Designing an antibody against a putative phage tail protein

The target is a putative tail protein from an unclassified Caudoviricetes virus, or possibly one domain of it: MKSKTITLPQPMMIDGKEQAEITINEPNIAAMQGLEMSGIIRGDITQLMILIPKITEISSADLNKISFANMAALSLGVTGFLG

The starting binder is an antibody Fv, numbered sequentially along each chain: VH: QVQLQESGPGLVKPSETLSLTCTVSGGSISFATYFWGWIRQPPGKGLEWIGSIYYNGYTFYNPSLKSRVTISVDTSKNQFSLKMNSMTAADTAVYYCARQTPDEINDKIRFGPGYADYWGQGTLVTVSS VL: QSALTQPPSVSGAPGQRVAISCTGSSANIGPDSGVHWYQQLPRTAPKLLIYGNDERPSGVPDRFSGSQSGTSASLVITGLQPEDEADYFCQSNVKSIKSAVFGTGTKVTVL

This is the structural model for those sequences.
């Protein structure tokens, strides 16, 4: 399984631990279920909120607290597998 | 193939505001893949990065210019823009717009402007009374 | 913003090898940094020549190569040709503020 890391502009709390880098696993077909490739590559927030917990260690609860800057960084990191 | 075209006035009076627009064709500014940047070059001199914008409006600015620069994006027109206040003779330069790809080294992606893989042709802006 | 330091000019005869240095600091060149190179022909926009220290975009001949070591980078042109006469700029990013920074530029003259 391929993975990449993305450096966050702001460290964030994940399961009570501060992290400045996030490992993103390559999405498989199960992770993409109910999602559209075109929405992900355009950074659709609703679809990314579904996808990111499936391919990272970030829970949905922690993702709901994410900063604008960190969400942008995660969007960029995910598109690295799609292009 | 992605193409970028700068547009705006070639002459600006001292103390006034420069306003430039970059129109992107052959590709979409809405993709979460790229940054869109402004770079300038005074005649006979080197290149200076001004700032860059992500499709969602997140921006990075050259700290030495930040107080007088605003970059914006209009995804519906496939355009991004530069405003630079308080122009002086030192701001006379060719202004380029560019598409930028973030750096990736050893599977580590850095969020921010990286390298410029496509450039506009450039537009000369002269600051003169 | 501080520029990366390059020699003002280098020259070589056709067929020869020239090298262009790009010197920075730990703030902008290091093991996690990509150094990029641009070729600017007279009266044209810069063109990406090398990215990520040593990667060539499609269409760039393999006689152009790049490397990075310590706080410096190098562009090497082998088999120098008359059309290689141009200005060459390196570029990196300042880690702490994510600011792009260019080198001072090098004029390559083919004798």
């Amino acid at each position: 399984m391929k993975s990449k890391t993305i450096t966050l502009p702001q460290p964030m709390m994940i399961d009570g631990k501060e992290q400045a880098e996030i490992t993103i696993n390559e999405p498989n077909i199960a992770a993409m279920q109910g999602l559209e490739m075109s929405g992900i590559i355009r950074g659709d927030i609703t679809q990314l909120m579904i996808l990111i917990p499936k391919i990272t260690e970030i829970s949905s609860a922690d993702l709901n607290k994410i900063s604008f800057a960190n969400m942008a960084a995660l969007s960029l990191g995910v598109t690295g597998f799609l292009g | 193939q992605v193409q970028l075209q700068e547009s705006g006035p070639g002459l600006v009076k001292p103390s006034e505001t420069l306003s430039l627009t970059c129109t992107v064709s052959g590709g979409s500014i809405s993709f979460a893949t790229y940054f869109w940047g402004w770079i300038r070059q005074p005649p006979g001199k080197g290149l200076e990065w001004i700032g860059s914008i992500y499709y969602n409006g997140y921006t990075f600015y050259n700290p030495s210019l930040k107080s007088r620069v605003t970059i914006s994006v209009d995804t519906s027109k496939n355009q991004f823009s530069l405003k630079m206040n308080s122009m002086t003779a030192a701001d006379t330069a060719v202004y380029y717009c560019a598409r930028q790809t973030p750096d990736e080294i050893n599977d580590k992606i850095r969020f921010g402007p990286g390298y410029a893989d496509y450039w506009g042709q450039g537009t000369l802006v002269t600051v003169s009374s | 913003q501080s520029a990366l330091t390059q020699p003002p000019s280098v020259s070589g005869a056709p067929g020869q090898r020239v090298a262009i240095s790009c010197t920075g600091s730990s703030a902008n060149i290091g093991p996690d940094s990509g150094v990029h190179w641009y070729q600017q022909l007279p009266r044209t926009a810069p063109k990406l020549l090398i990215y990520g220290n040593d990667e060539r975009p499609s269409g760039v001949p393999d006689r152009f190569s790049g490397s990075q070591s310590g706080t410096s980078a190098s562009l090497v042109i082998t088999g120098l040709q008359p059309e290689d006469e141009a200005d060459y700029f390196c570029q990196s990013n300042v880690k702490s503020i994510k600011s792009a920074v260019f080198g001072t530029g090098t004029k390559v003259t083919v004798l």

The site combines a target strand around K4 to T7 with helical patches around I41 and R42 and from F68 to T79. Heavy-chain CDR-H3 pairs with the strand and rests hydrophobic side chains against target L76, while CDR-H1 and CDR-H2 cover the helices. All structures and outcomes here are computed predictions, untested by experiment. Each mutant is made from the parent, the best design so far.

What does heavy-chain S30→Y/Y58→F do, given that S30 grazes target R42 and Y58 rests on target F68 and A69? It scores below the parent. Y30 packs against R42, heavy-chain F31 loses that contact, and F58 keeps the old partners. Heavy-chain I109 also leaves target L76. This pair alone cannot show which mutation is responsible.

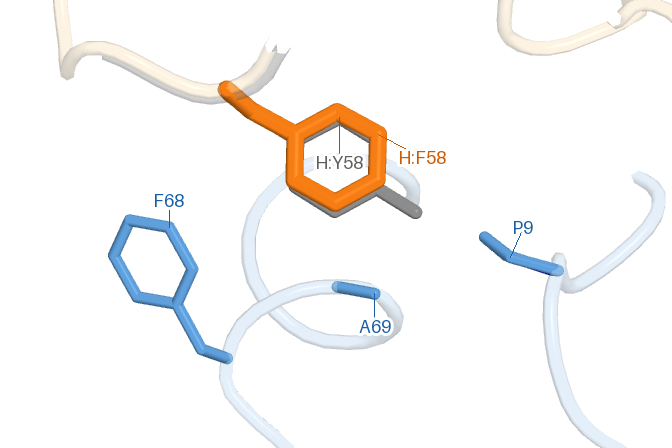
Heavy-chain Y58→F, with the old side chain gray, the new one orange, and target P9, F68 and A69 blue. Only one of the repeated predictions is pictured each time, with dashes for its possible hydrogen bonds; some don't hold up in repeat predictions, and the text doesn't count them.

Does heavy-chain N106→G/light-chain K98→M matter, when neither original residue steadily touches the target? The pair is predicted to weaken binding. The replacements make no steady contact either, and heavy-chain D107 stops packing against target K4. Glycine may loosen CDR-H3, but its effect is not isolated.

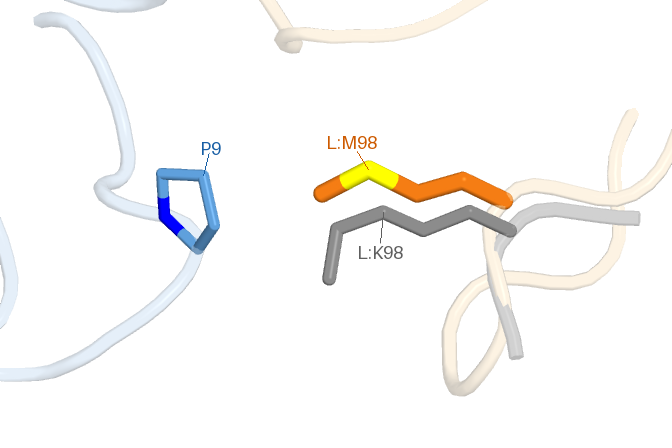
Light-chain K98→M, shown with target P9.

What about heavy-chain I105→V, at another position without a steady target partner? This mutant scores level with the parent and is not kept. Valine likewise finds no partner, which may explain the tolerance, although heavy-chain Y58 loses contact with target F68.

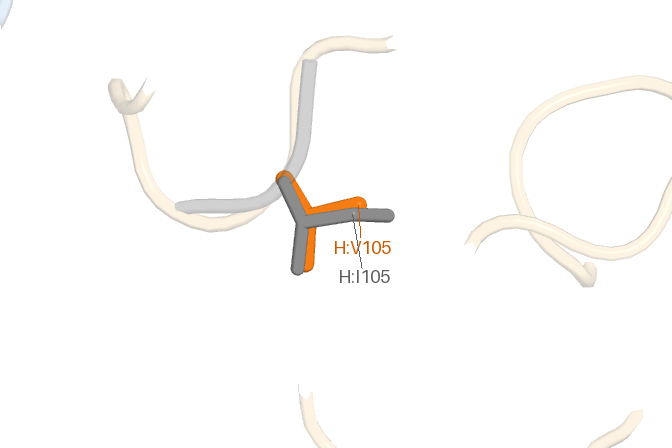
Heavy-chain I105→V, with no target residue near enough to draw.

How does heavy-chain S30→Y fare alone, replacing the serine that brushes target R42? Predicted binding weakens. Tyrosine lies against R42 and no other contact is lost, so the contacts do not explain the decline.

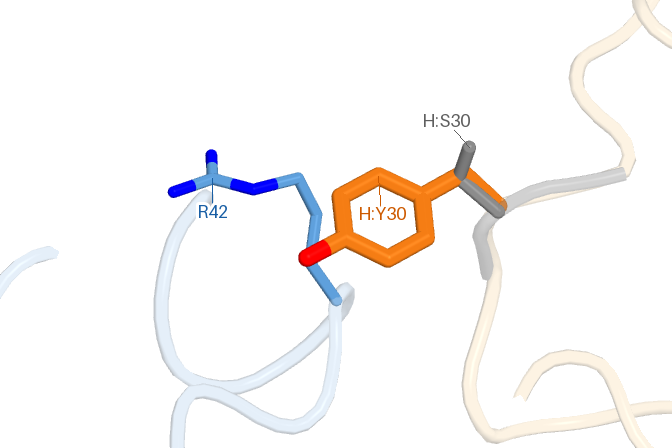
Heavy-chain S30→Y beside target R42.

Heavy-chain F31 leans on target I41 and R42, and heavy-chain Y58 on target F68 and A69, so what follows from F31→L/Y58→F? The score is about unchanged, and the parent stays. L31 only skims its partners, F58 holds its own, and heavy-chain I109 loses target L76. The ring at position 31 seems dispensable, unless the mutations offset each other.

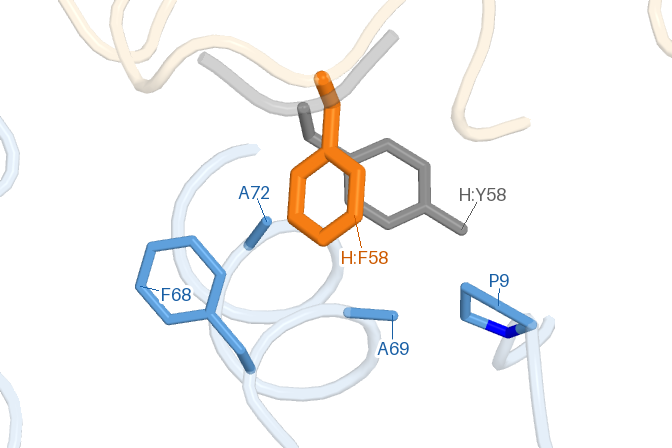
Heavy-chain Y58→F among target P9, F68, A69 and A72.

Heavy-chain I109 forms backbone hydrogen bonds with target T5 and T7 and touches I6 and L76, while heavy-chain F111 sits among target P9, A72, A73 and L76. What happens with I109→V/F111→H? The mutant scores far below the parent. Neither new residue can be placed with confidence. Shrinking one hydrophobic side chain while making the other more polar probably undermines the loop's anchor.

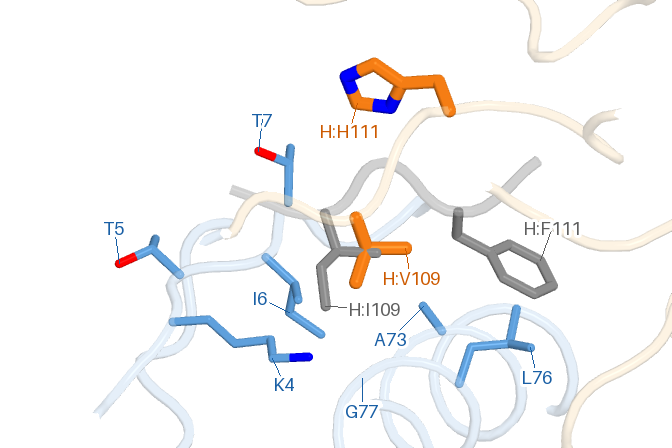
Heavy-chain I109→V/F111→H with target residues including I6, T7, A73 and L76.

And heavy-chain I109→V by itself, trimming the side chain that bridges target I6 and L76? It is predicted to weaken binding, though less than the pair. Valine keeps the backbone bonds and I6 but misses L76, and heavy-chain D107 loses its packing with target K4. Isoleucine's extra carbon probably helps it reach the helix.

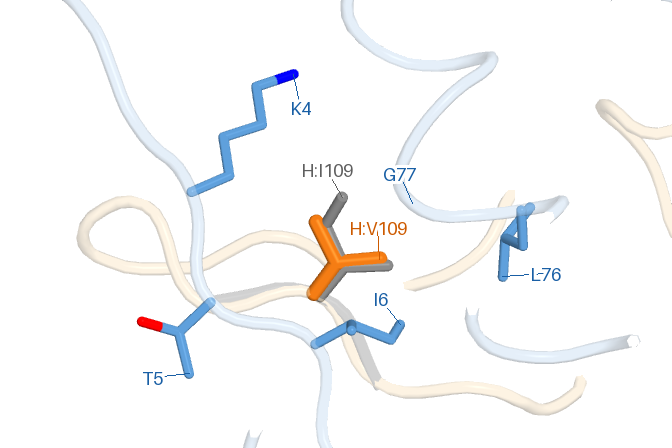
Heavy-chain I109→V near target K4, T5, I6, L76 and G77.

Heavy-chain D107 lies against target K4 and pairs with the backbone of target T5, so how does D107→Y score? It falls below the parent. The backbone bond survives, but the K4 contact does not. A small acidic residue plausibly suits the neighboring lysine better than a bulky neutral ring.

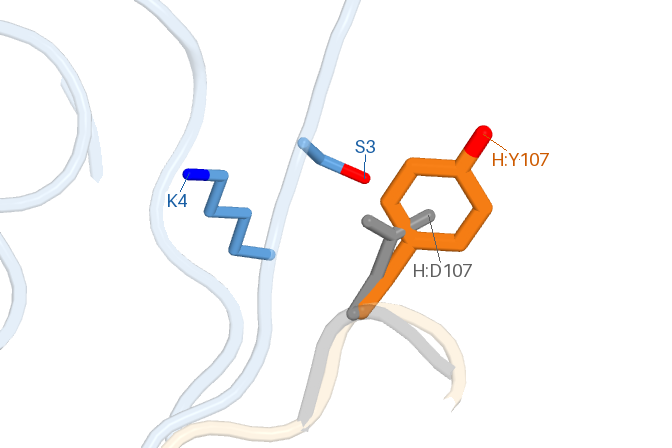
Heavy-chain D107→Y beside target S3 and K4.

What if heavy-chain I109→R puts a longer, charged side chain where isoleucine meets target I6 and L76? Predicted binding weakens sharply. The arginine has no reliable modelled position, probably because this hydrophobic spot accommodates its charge and length poorly.

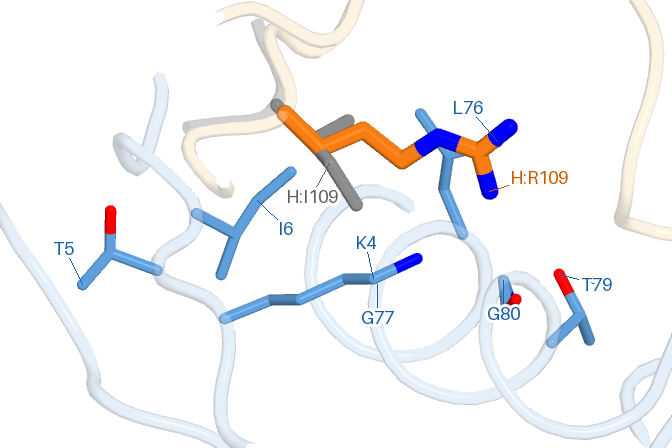
Heavy-chain I109→R with target residues including I6, L76, G77 and T79.

How does heavy-chain A32→S/D107→G turn out, where A32 bonds to the backbone of target I41 and D107 engages target K4 and T5? It scores below the parent. Serine adds hydrogen bonds to target I41, S75 and T79, while glycine keeps T5 but loses K4. Heavy-chain Y54 also loses its bond to target L76. These losses may outweigh the new bonds, though either mutation could be at fault.

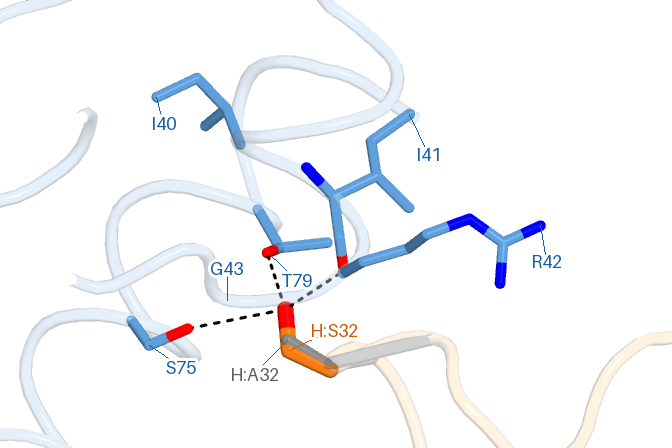
Heavy-chain A32→S with target residues including I41, S75 and T79.

Heavy-chain F31 contacts target I41 and R42, and heavy-chain Y54 touches target A72 and bonds to the backbone of L76. What comes of F31→N/Y54→I? It is predicted to strengthen binding and becomes the parent. N31 merely grazes I41, as I54 does A72. Nearby, however, heavy-chain A32 and Y55 gain packing with target S75 and G43 respectively, and heavy-chain T33 bonds to target T79. Less bulk may let the loops settle differently, but neither mutation can take sole credit.

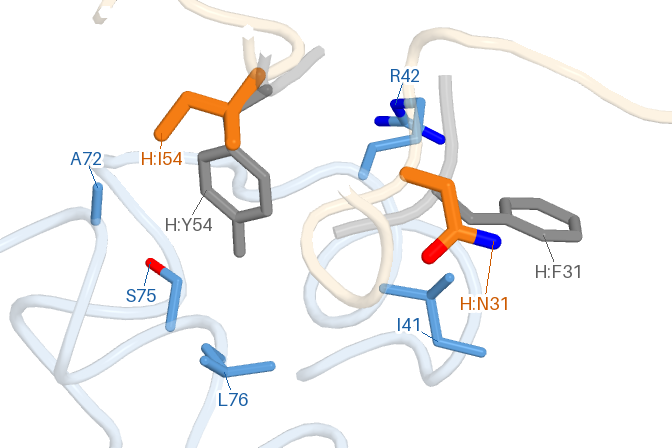
Heavy-chain F31→N/Y54→I near target I41, R42, A72, S75 and L76.

In this parent, heavy-chain K108 forms a salt bridge with target E21, and heavy-chain F111 bonds through its backbone to target T7 and touches P9, A72 and A73. Where does K108→P/F111→E land? It scores far below the parent, and the placement of both residues is uncertain. Proline removes the positive charge and may distort the strand pairing, while glutamate brings charge to a nonpolar patch. Either could be costly.

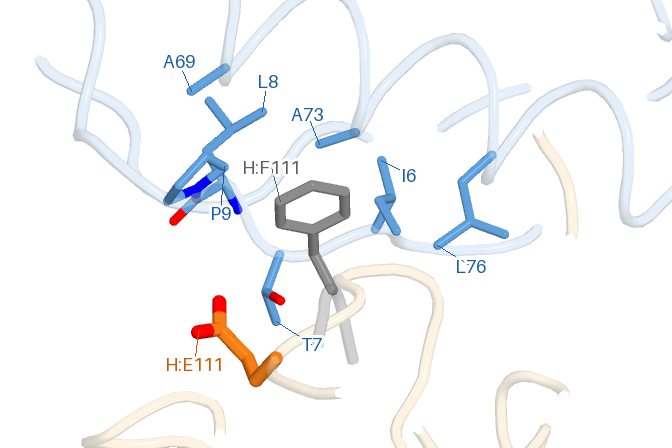
Heavy-chain F111→E, overlaid on the parent's pose, with target residues including T7, P9, A73 and L76.

What does heavy-chain A32→S/Y58→F do now that A32 meets target I41 and S75, and Y58 rests on target A69? It greatly weakens predicted binding. Serine again adds bonds to target I41, S75 and T79, and F58 keeps A69. Heavy-chain F111 regains target L76, but heavy-chain T33, D107 and I109 lose contacts with target T79, K4 and L76 respectively. Serine may disturb its neighbors, although the missing tyrosine hydroxyl could also matter.

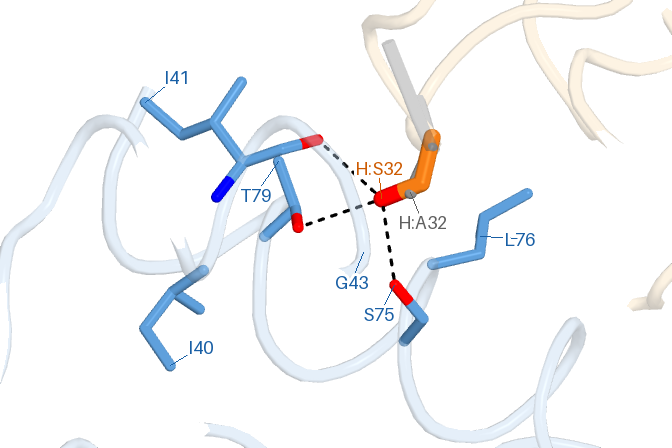
Heavy-chain A32→S with target residues including I41, S75, L76 and T79.

How does heavy-chain S30→Y behave in this parent, where serine lightly touches target I41 and R42? It scores below the parent once more. Tyrosine again packs against R42, and the contacts still offer no clear cause.

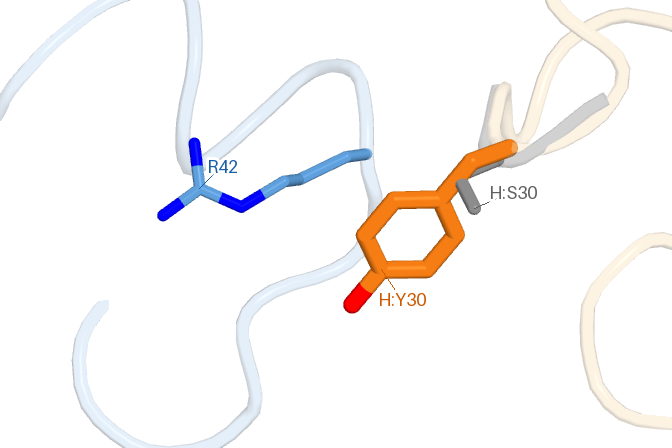
Heavy-chain S30→Y next to target R42.

Heavy-chain T33 hydrogen-bonds to target T79 and heavy-chain I54 skims target A72, so what is the effect of T33→R/I54→Y? The mutant scores above the parent and replaces it. R33 packs along T79, and the restored Y54 contacts target A72 and L76 and bonds to the L76 backbone. Heavy-chain S30 and Y55 gain bonds to the target backbone at R42 and G43, though heavy-chain F111 loses its bond to target T7. The larger side chains probably cover the helix more fully, with their separate shares unknown.

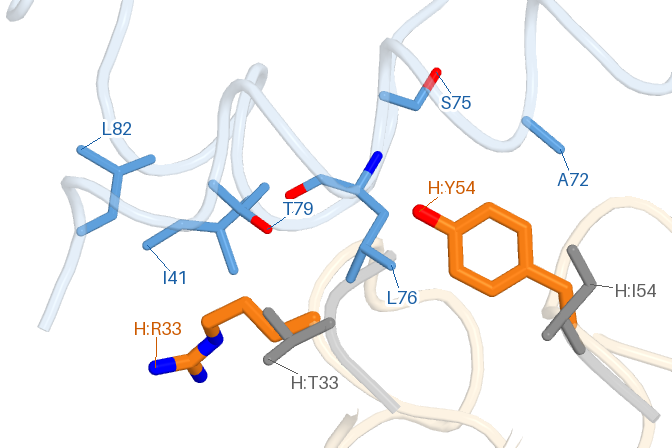
Heavy-chain T33→R/I54→Y with target residues including A72, L76 and T79.

What about heavy-chain R110→F, where arginine only brushes target L76? Predicted binding strengthens, and the mutation is kept. F110 lies against target T7, which also gains packing from heavy-chain K108 and recovers its bond with the backbone of heavy-chain F111. The ring may steady the loop by covering threonine's nonpolar surface.

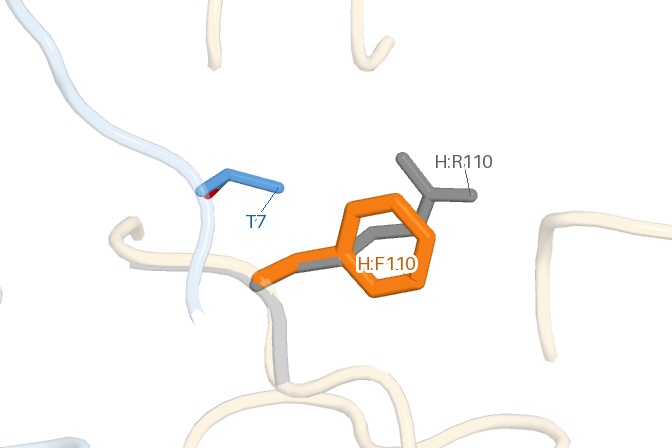
Heavy-chain R110→F beside target T7.

The best design carries heavy-chain F31→N/T33→R/R110→F, has a confidently predicted interface, and scores far above the start: VH: QVQLQESGPGLVKPSETLSLTCTVSGGSISNARYFWGWIRQPPGKGLEWIGSIYYNGYTFYNPSLKSRVTISVDTSKNQFSLKMNSMTAADTAVYYCARQTPDEINDKIFFGPGYADYWGQGTLVTVSS VL: QSALTQPPSVSGAPGQRVAISCTGSSANIGPDSGVHWYQQLPRTAPKLLIYGNDERPSGVPDRFSGSQSGTSASLVITGLQPEDEADYFCQSNVKSIKSAVFGTGTKVTVL

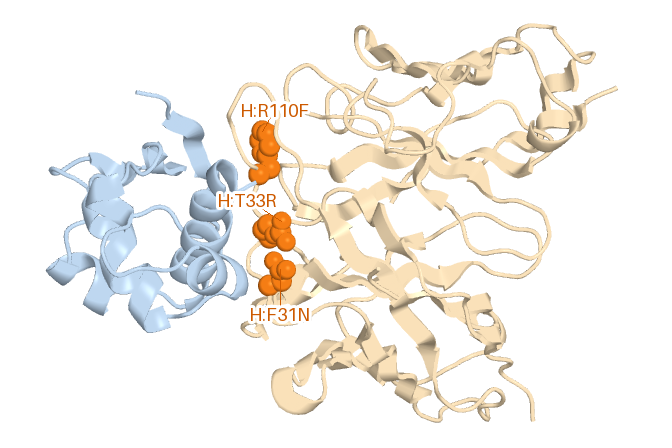
The whole final complex, with the target pale blue, the binder pale orange, and side chains that differ from the start as orange spheres.

Against this target, the predictions favor a CDR-H3 that pairs its backbone with target T5 and T7 and anchors hydrophobic side chains between strand and helix. Heavy-chain 109 does best as isoleucine, reaching target I6 and L76, with phenylalanine at 110 over target T7 and at 111 among target P9, A72, A73 and L76. Around this core, the best design keeps acidic heavy-chain E104 and D107 beside target K4, and basic heavy-chain K108 opposite target E21.

On the helices, the favored combination is a small heavy-chain S30 and A32 bonding to the target backbone at R42 and I41, asparagine at heavy-chain 31, and a long heavy-chain R33 lying along target T79 and reaching the backbone of G83. Heavy-chain tyrosines 54, 55 and 58 cover target L76, G43 and F68 respectively. The predictions disfavor tyrosine at heavy-chain 30 or 107 and a shorter or charged residue at 109. From paired mutations only, they also caution against serine at heavy-chain 32, proline at 108 and polar residues at 111. An added contact is not enough by itself, so each is best judged alongside what happens to the rest of the interface.